Side-chain changes in a minibinder against a Magnetobacterium DUF1834 protein

The starting design is an 81-residue helical minibinder that lies against the strands and a neighbouring helix of its target, a DUF1834-containing protein from Magnetobacterium. Every structure and effect here is computed rather than measured, resting on a model's assessment of the predicted interface.

Target sequence: MEDILSIERAIIAKLKTIAALKNVGSYSGQFDTVLTLTLPAVLVMYDSATIDNVAGRGVHGIVTVRFTVLVVGKTSYGRETISTDVRSSLDAVRNALNGLQINGKNKILTWEGEKLEMISKAGEFWYAQSYKFIDSLSEGLKQ

Starting design: DSESAEFKFRLKMALLRLAFLRREVEDSEEIKELLKELEENIRTEEDLEKLEEFAFKLAESDSDPEELKKAIREFVEKIKS

Predicted complex (target, then binder):
């Protein structure tokens, strides 16, 4: 099974190729970083890992690892409608990450959707994009 | 339970919402302390649901920055009691 931190680093490295993003980083609960973000920004969070034990013996399984990618942008006029700039950032992140090969060829990140989480009083749109990555647990086992 | 991945994720999201509402306020050290206290004291599903509701209601309020800070402080005291 791929190391969670190596997956996160690959996601962040890919996102840093998007020139329009002012901040790209991980979020592990460091609140002071959030308080000083320059927008548009993207924060990567490990969400969960779930296992489906396909062998029935508990030594093999399919692991679905999920990341939440928070995309934060600001509209010029703070209205209820999403701005072109925020939509452009959402599309750029999805286009970069959907289908991204992690550590070579057979480990692919897949977009699962997006949800508006919050609009701040300052007109900052906060979206969560969900991504999954399917791996195998048996790689960590031996006879 | 407070150790589940879902509980931890929801807690992080709620605290992030509060931090983001306050990002234009100069007194970031007090906000960091208050959020750390919440992170340390939210241990039950009931308290987490209260925090989530508090964060959504605060986002809809028209309070100025000082009233927002006061509201967060009062909420922290309520959770600790």
């Amino acid at each position: 099974m791929e190391d969670i931190l190596s997956i996160e680093r690959a996601i962040i490295a890919k996102l840093k190729t998007i020139a329009a993003l002012k901040n790209v980083g991980s979020y592990s609960g460091q609140f002071d970083t959030v308080l000083t973000l320059t927008l548009p920004a993207v924060l990567v969070m490990y969400d969960s890992a779930t296992i489906d034990n396909v062998a029935g013996r508990g030594v093999h399984g399919i692991v679905t690892v999920r990341f939440t990618v928070l995309v934060v942008g600001k509209t010029s006029y703070g209205r209820e409608t999403i701005s072109t700039d925020v939509r452009s950032s959402l599309d750029a992140v999805r286009n970069a990450l959907n289908g991204l090969q992690i550590n070579g060829k057979n480990k692919i990140l897949t977009w699962e959707g997006e949800k508006l989480e919050m609009i701040s009083k300052a007109g900052e749109f906060w979206y969560a994009q969900s991504y999954k990555f399917i791996d195998s647990l048996s790689e960590g086992l031996k006879q | 339970d407070s150790e589940s991945a879902e509980f931890k994720f929801r807690l992080k999201m709620a605290l992030l919402r509060l931090a983001f509402l306050r990002r234009e306020v100069e007194d970031s050290e007090e906000i960091k302390e208050l959020l750390k206290e919440l992170e340390e004291n939210i241990r039950t599903e009931e308290d987490l649901e209260k925090l989530e509701e508090f964060a959504f209601k605060l986002a809809e309020s028209d309070s100025d920055p000082e009233e927002l800070k006061k509201a967060i402080r009062e909420f922290v005291e309520k959770i600790k009691s």

The binder's first helix makes most of the contact. Its Phe9 and Met13 lie on the target's strands around Met45, its Leu16 and Phe20 meet target Val34, and its Arg17 and Arg23 form salt bridges with target Glu117 and Glu124, respectively. The second helix touches target Phe31 and Asp32. Each trial alters the parent, meaning the best design so far.

1. In the binder, Met13 rests on target Met45, Leu70 and Glu117, while loop residue Asp62 grazes target Lys121. Is M13L with D62E favourable or unfavourable for binding?

Prediction: Unfavourable. The variant cannot be placed reliably on the target. Branched leucine may fit the strands less well than flexible methionine, but its effect cannot be separated from that of the loop change. Neither is kept.

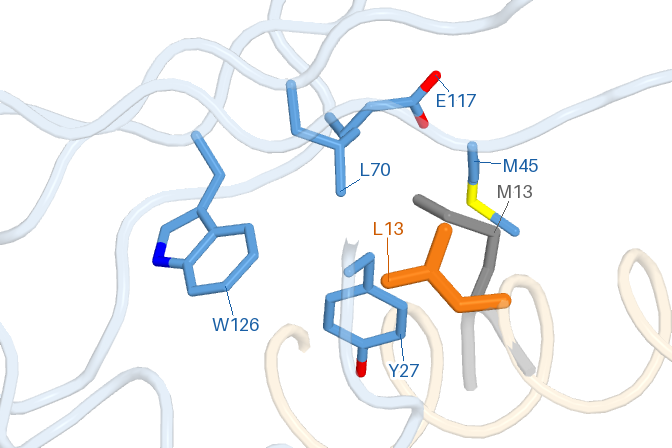
M13L, with the old side chain in gray, the new one in orange, and target Tyr27, Met45, Leu70, Glu117 and Trp126 in blue. Here and below, any dashes link polar atoms that lie close in one sampled model; only those that persist from model to model count as bonds in the text.

2. Ser63, in a binder loop, makes a backbone hydrogen bond to target Lys121. Does the S63T variant bind better or worse than the parent?

Prediction: Neither; it is about the same. Threonine retains the bond, probably because a backbone interaction cares little about an added methyl group. The parent stays.

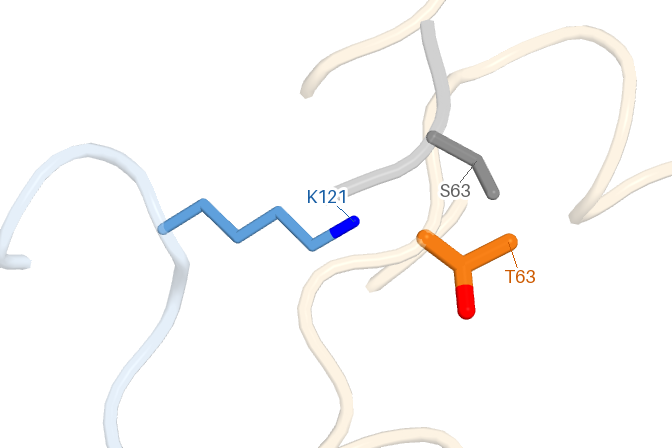
S63T beside target Lys121.

3. Leu16, on the binder's first helix, sits against target Tyr27, Val34 and Trp126. Would L16I be preferred over the parent for engaging the target?

Prediction: No, the parent is expected to bind better and is retained. No dependable arrangement emerges for the variant. Isoleucine is similarly hydrophobic, so the trouble may be its branch next to the backbone, which could crowd the approach of the helix.

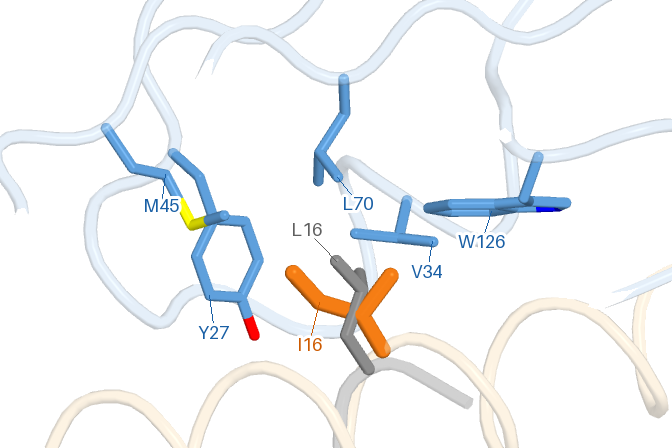
L16I among target Tyr27, Val34, Met45, Leu70 and Trp126.

4. Binder Met13 contacts target Met45, Leu70 and Glu117. Does M13Y make this a weaker binder?

Prediction: Not weaker, just equivalent. The binder sits differently, with tyrosine against target Tyr27, Met45 and Thr68 and hydrogen-bonded to Glu117. These contacts seem only to compensate for those of the old arrangement, and methionine stays.

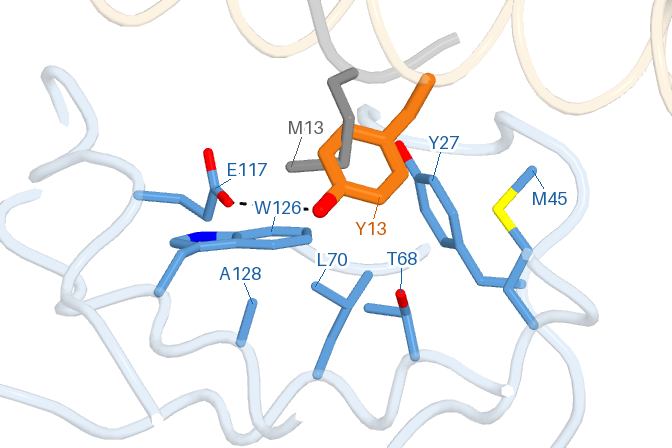
M13Y with target Tyr27, Met45, Thr68, Leu70 and Glu117.

5. Arg22, on the binder's first helix, has no lasting contact with the target. Is R22M favourable or unfavourable for binding?

Prediction: Favourable. Methionine only brushes target Leu35, but binder Ala19, Leu21 and Arg23 gain contacts with target Leu35, Lys121 and Leu39, respectively. Binder Met13 leaves target Leu70, and binder Ser63 loses its hydrogen bond. An uncharged side chain may let this end of the helix settle beside the target's leucines. The variant becomes the parent.

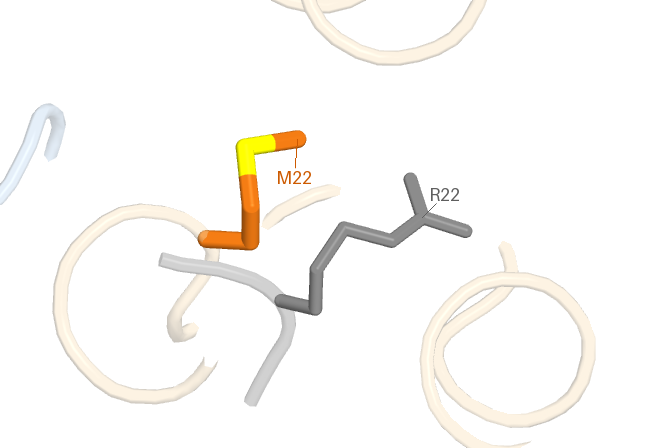
R22M, with no target residue near enough to be drawn.

6. Binder Leu16 still lies against target Tyr27, Val34 and Trp126. Does L16G bind better or worse than the new parent?

Prediction: About the same. Glycine makes a backbone hydrogen bond to target Tyr27, and binder Lys12 and Met13 pick up target Met45 and Leu70, while binder Phe20 and Leu21 give up contacts. A closer approach may offset the missing side chain, suggesting that bulk here is dispensable. The change is not carried forward.

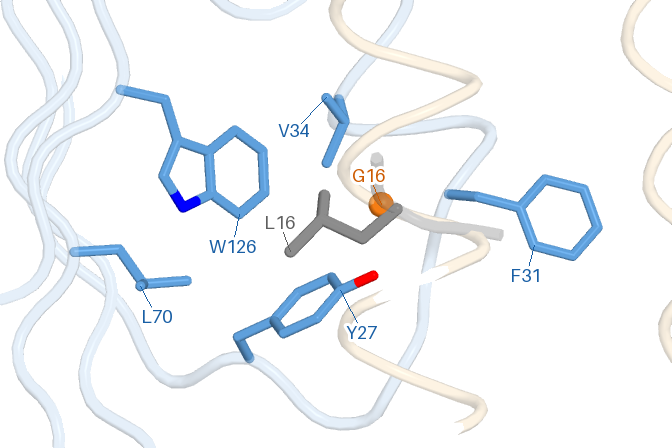
L16G facing target Tyr27, Phe31, Val34, Leu70 and Trp126.

7. Binder Ala19 touches target Phe31 and Leu35. Binder Arg23 hydrogen-bonds to the target backbone at Val34 and Leu37, lies along its Leu35 and Leu39, and pairs with its Glu124. Would A19N with R23A be preferred over the parent?

Prediction: No, the parent is modelled to bind far better and stays. The variant finds no reliable placement. Alanine cannot supply arginine's polar bonds, and asparagine brings a larger, polar group to a hydrophobic patch; either or both could be responsible.

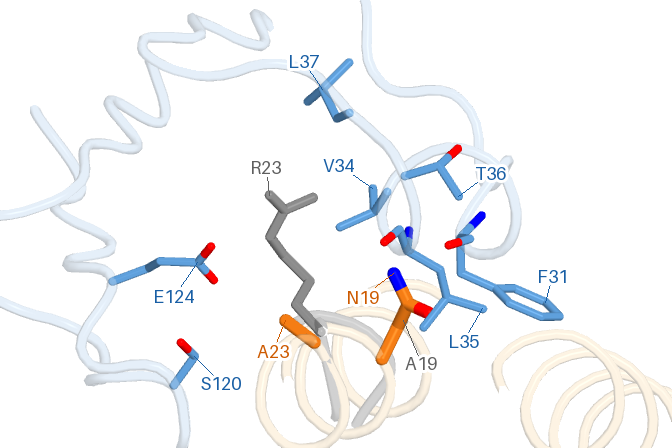
A19N and R23A laid onto the parent's pose, near target Phe31, Val34, Leu35, Leu37 and Glu124.

8. Binder Lys12 contacts target Ser28 and Gly29 and makes a backbone hydrogen bond to Tyr27 in the same loop. The binder's own Leu35, on its second helix, meets target Phe31. Does K12N with L35I weaken binding?

Prediction: No, it is equivalent. The shorter asparagine only skims the loop, while isoleucine holds on to target Phe31. Binder Leu15, Ala19 and Ile31 lose some contact with the target's helix, apparently at little net cost. The parent is unchanged.

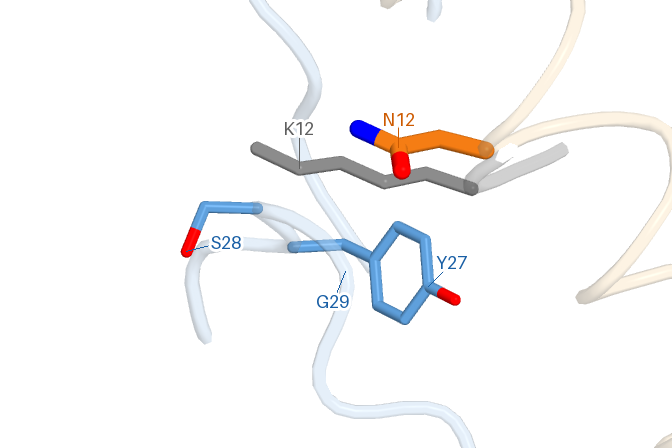
K12N beside target Tyr27, Ser28 and Gly29.

9. Glu33, on the binder's second helix, makes no consistent target contact. Is E33K favourable or unfavourable for binding?

Prediction: Neither; it looks neutral. Lysine also stays clear of the target, which probably explains why reversing the charge matters little, although binder Glu24 loses touch with target Ala122. The change is set aside.

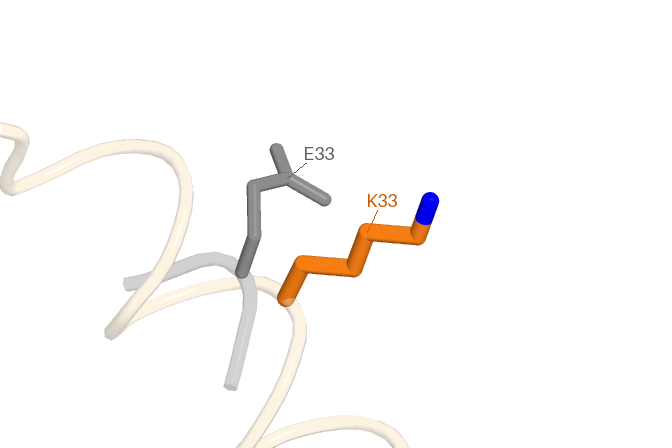
E33K, with no target residue close enough to show.

10. Binder Arg23 ties the target backbone at Val34 and Leu37 to target Glu124, and binder Glu39 leans on target Phe31. Does R23I with E39D bind better or worse than the parent?

Prediction: Worse; computed binding drops. Aspartate still reaches target Phe31, but isoleucine retains only target Leu39, and new hydrophobic contacts elsewhere come with other losses. Losing arginine's salt bridge and hydrogen bonds is a plausible cause, though neither change is tested alone. Both are discarded.

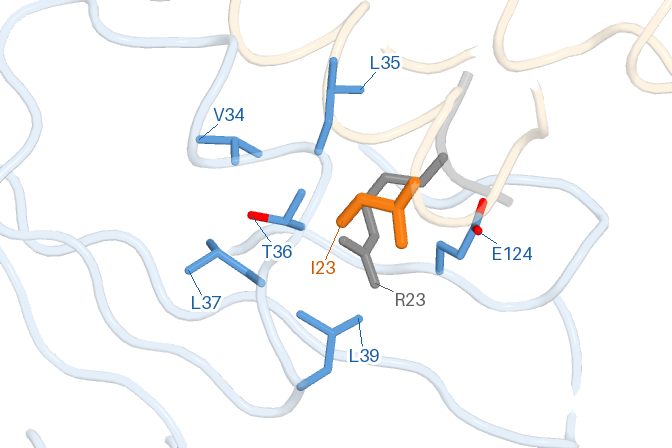
R23I near target Val34, Leu35, Leu37, Leu39 and Glu124.

11. Glu39, on the binder's second helix, rests against target Phe31. Would E39W be preferred over the parent?

Prediction: No; neither is expected to bind better. Tryptophan could in principle stack on phenylalanine, yet it forms no stable target contact. The original contact therefore seems to contribute little, and the parent stays.

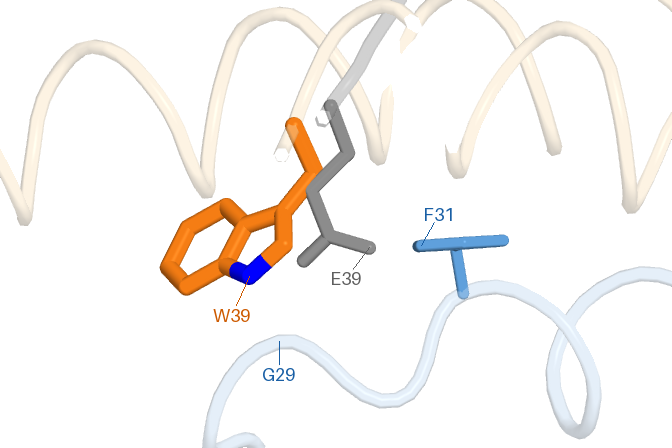
E39W near target Gly29 and Phe31.

12. Binder Met13 now touches target Met45 and Trp126, while binder Arg17 pairs with target Glu117 and lies on its Met118 and Trp126. Does M13E with R17Y make a weaker binder?

Prediction: Yes, a far weaker one, with no trustworthy modelled position. The pair puts a negative charge on a hydrophobic surface and removes the positive partner of nearby target Glu117. Both effects could hurt, and their shares are unknown. Neither change is kept.

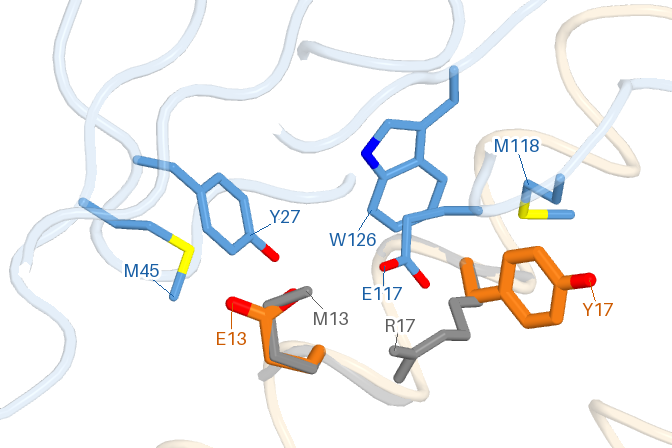
M13E and R17Y laid onto the parent's pose, with target Tyr27, Met45, Glu117, Met118 and Trp126.

13. On the binder's first helix, Phe9 touches target Met45, and Phe20 sits among target Val34, Val72, Met118 and Trp126. Is F9Y with F20L favourable or unfavourable for binding?

Prediction: Favourable, by a large margin. Tyrosine keeps target Met45, adds Thr68 and hydrogen-bonds to Glu117, while leucine keeps all its predecessor's partners except target Val72. The binder shifts, bringing its Leu16 onto target Met118 and its Ile31 and Lys32 onto target Phe31, as its Lys12 and Leu15 shed contacts. A new hydroxyl and a smaller hydrophobic group may together seat the helix better, but neither can be credited alone. This variant becomes the parent.

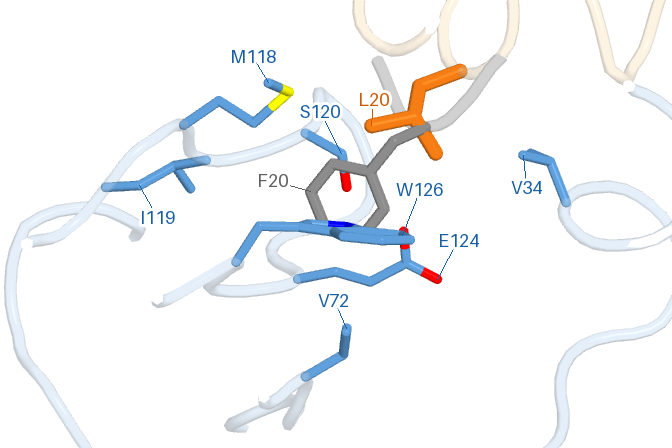
F20L among target Val34, Val72, Met118 and Trp126.

14. Glu60, on the binder's third helix, has no regular partner on the target. Does E60D bind better or worse than the new parent?

Prediction: Neither; it is much the same. Aspartate preserves the charge and likewise stays off the interface, so there is probably little to disturb. Glutamate is retained.

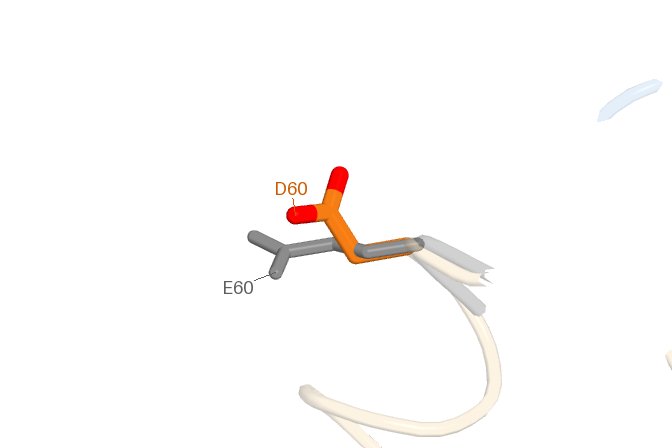
E60D, with no target residue within drawing range.

15. Binder Arg17 now hydrogen-bonds to the backbone of target Glu117 and lies on target Met118; binder Lys36 has no persistent contact. Would R17M with K36R be preferred over the parent?

Prediction: No, the parent is expected to bind better and is kept. Methionine preserves the contact with target Met118, but its side chain cannot donate the hydrogen bond. Since binder Arg36 does not engage the target, that lost bond is the likelier explanation, though it is not isolated.

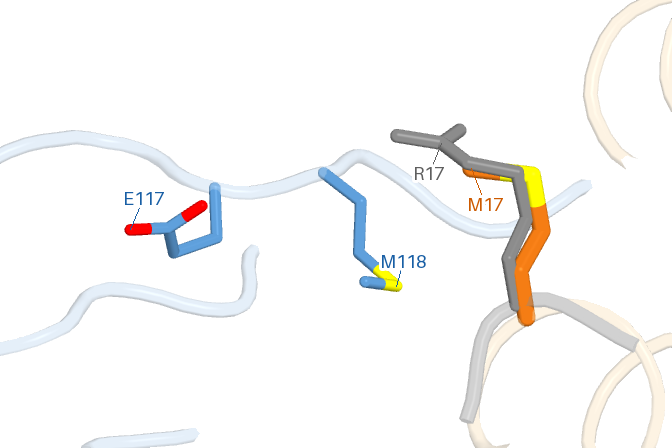
R17M beside target Glu117 and Met118.

16. Binder Arg17 engages target Glu117 and Met118, while binder Glu39 now just grazes target Ser28. Does R17M with E39Q weaken binding?

Prediction: Yes, greatly. Methionine holds no steady contact, and glutamine only skims target Ser28, Gly29 and Phe31. Binder Leu20 leaves target Met118, and binder Ile31 and Lys32 come off target Phe31, despite gains by binder Lys12, Leu15 and Leu16. Arginine may help hold the parent's arrangement, although the glutamine could also matter. The parent stands.

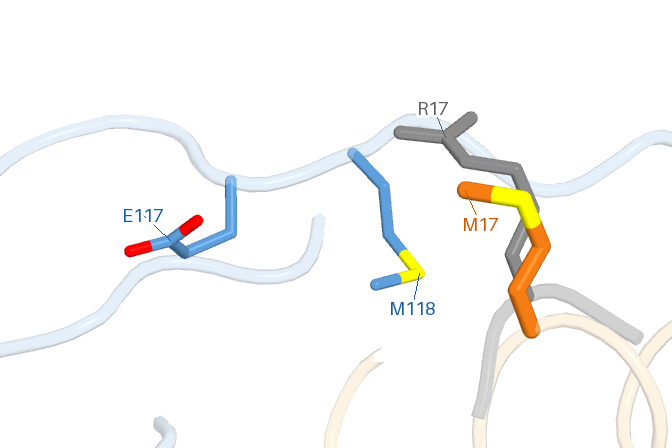
R17M with target Glu117 and Met118.

17. Binder Leu68, on the fourth helix, does not consistently touch the target, whereas binder Arg17 meets target Glu117 and Met118. Is R17M with L68K favourable or unfavourable for binding?

Prediction: Strongly unfavourable. Methionine touches target Met118, but the binder shifts: its Tyr9 trades target Glu117 for Asp47, losing the hydrogen bond, and its Leu16 trades target Met118 for Val34. Lysine might disturb the binder's own packing and compound the loss of arginine, but the interface contacts cannot establish that. Neither change is adopted.

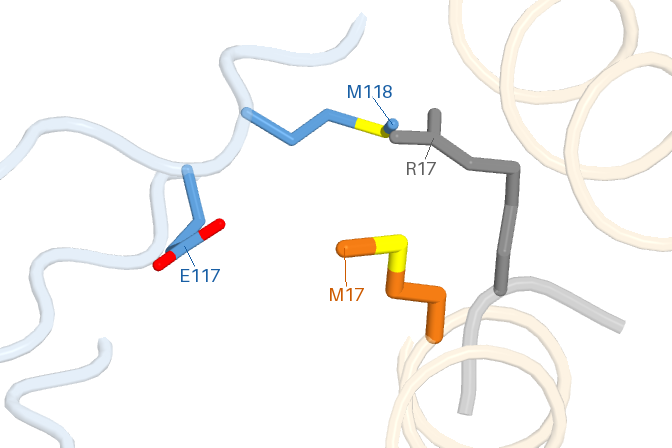
R17M near target Glu117 and Met118.

The best design is that of trial 13, which carries F9Y, F20L and R22M. It has a confidently modelled interface and is predicted to bind far better than the starting design.

Final design: DSESAEFKYRLKMALLRLALLMREVEDSEEIKELLKELEENIRTEEDLEKLEEFAFKLAESDSDPEELKKAIREFVEKIKS

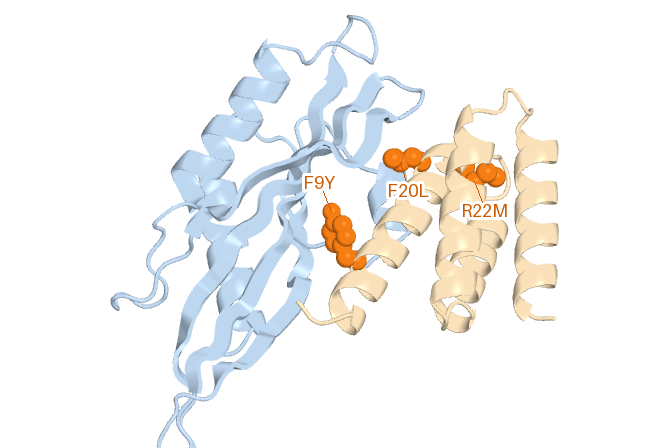
The final complex, with the target in pale blue, the binder in pale orange, and the side chains from F9Y, F20L and R22M as orange spheres.

The predictions favour a helix that lays hydrophobic side chains across target Met45, Leu70, Met118, Trp126 and Val34. Binder Met13, Leu16, Ala19 and Leu20 provide that face, while Ile31, Lys32 and Leu35 of the binder's second helix cover target Phe31. Tyrosine at binder position 9, bonded to target Glu117, is favoured together with leucine at 20, and methionine is preferred to arginine at 22.

They also favour keeping binder Arg17 and Arg23 as polar anchors to target Glu117 and Glu124: every variant lacking either fares worse, though always with a second change present. Isoleucine at binder position 16 is best avoided even though glycine is tolerated there. Leucine or glutamate at 13, asparagine at 19 and lysine at 68 are suspect on the evidence of paired changes, while the single changes tried at peripheral positions 33, 39, 60 and 63 offer no predicted gain.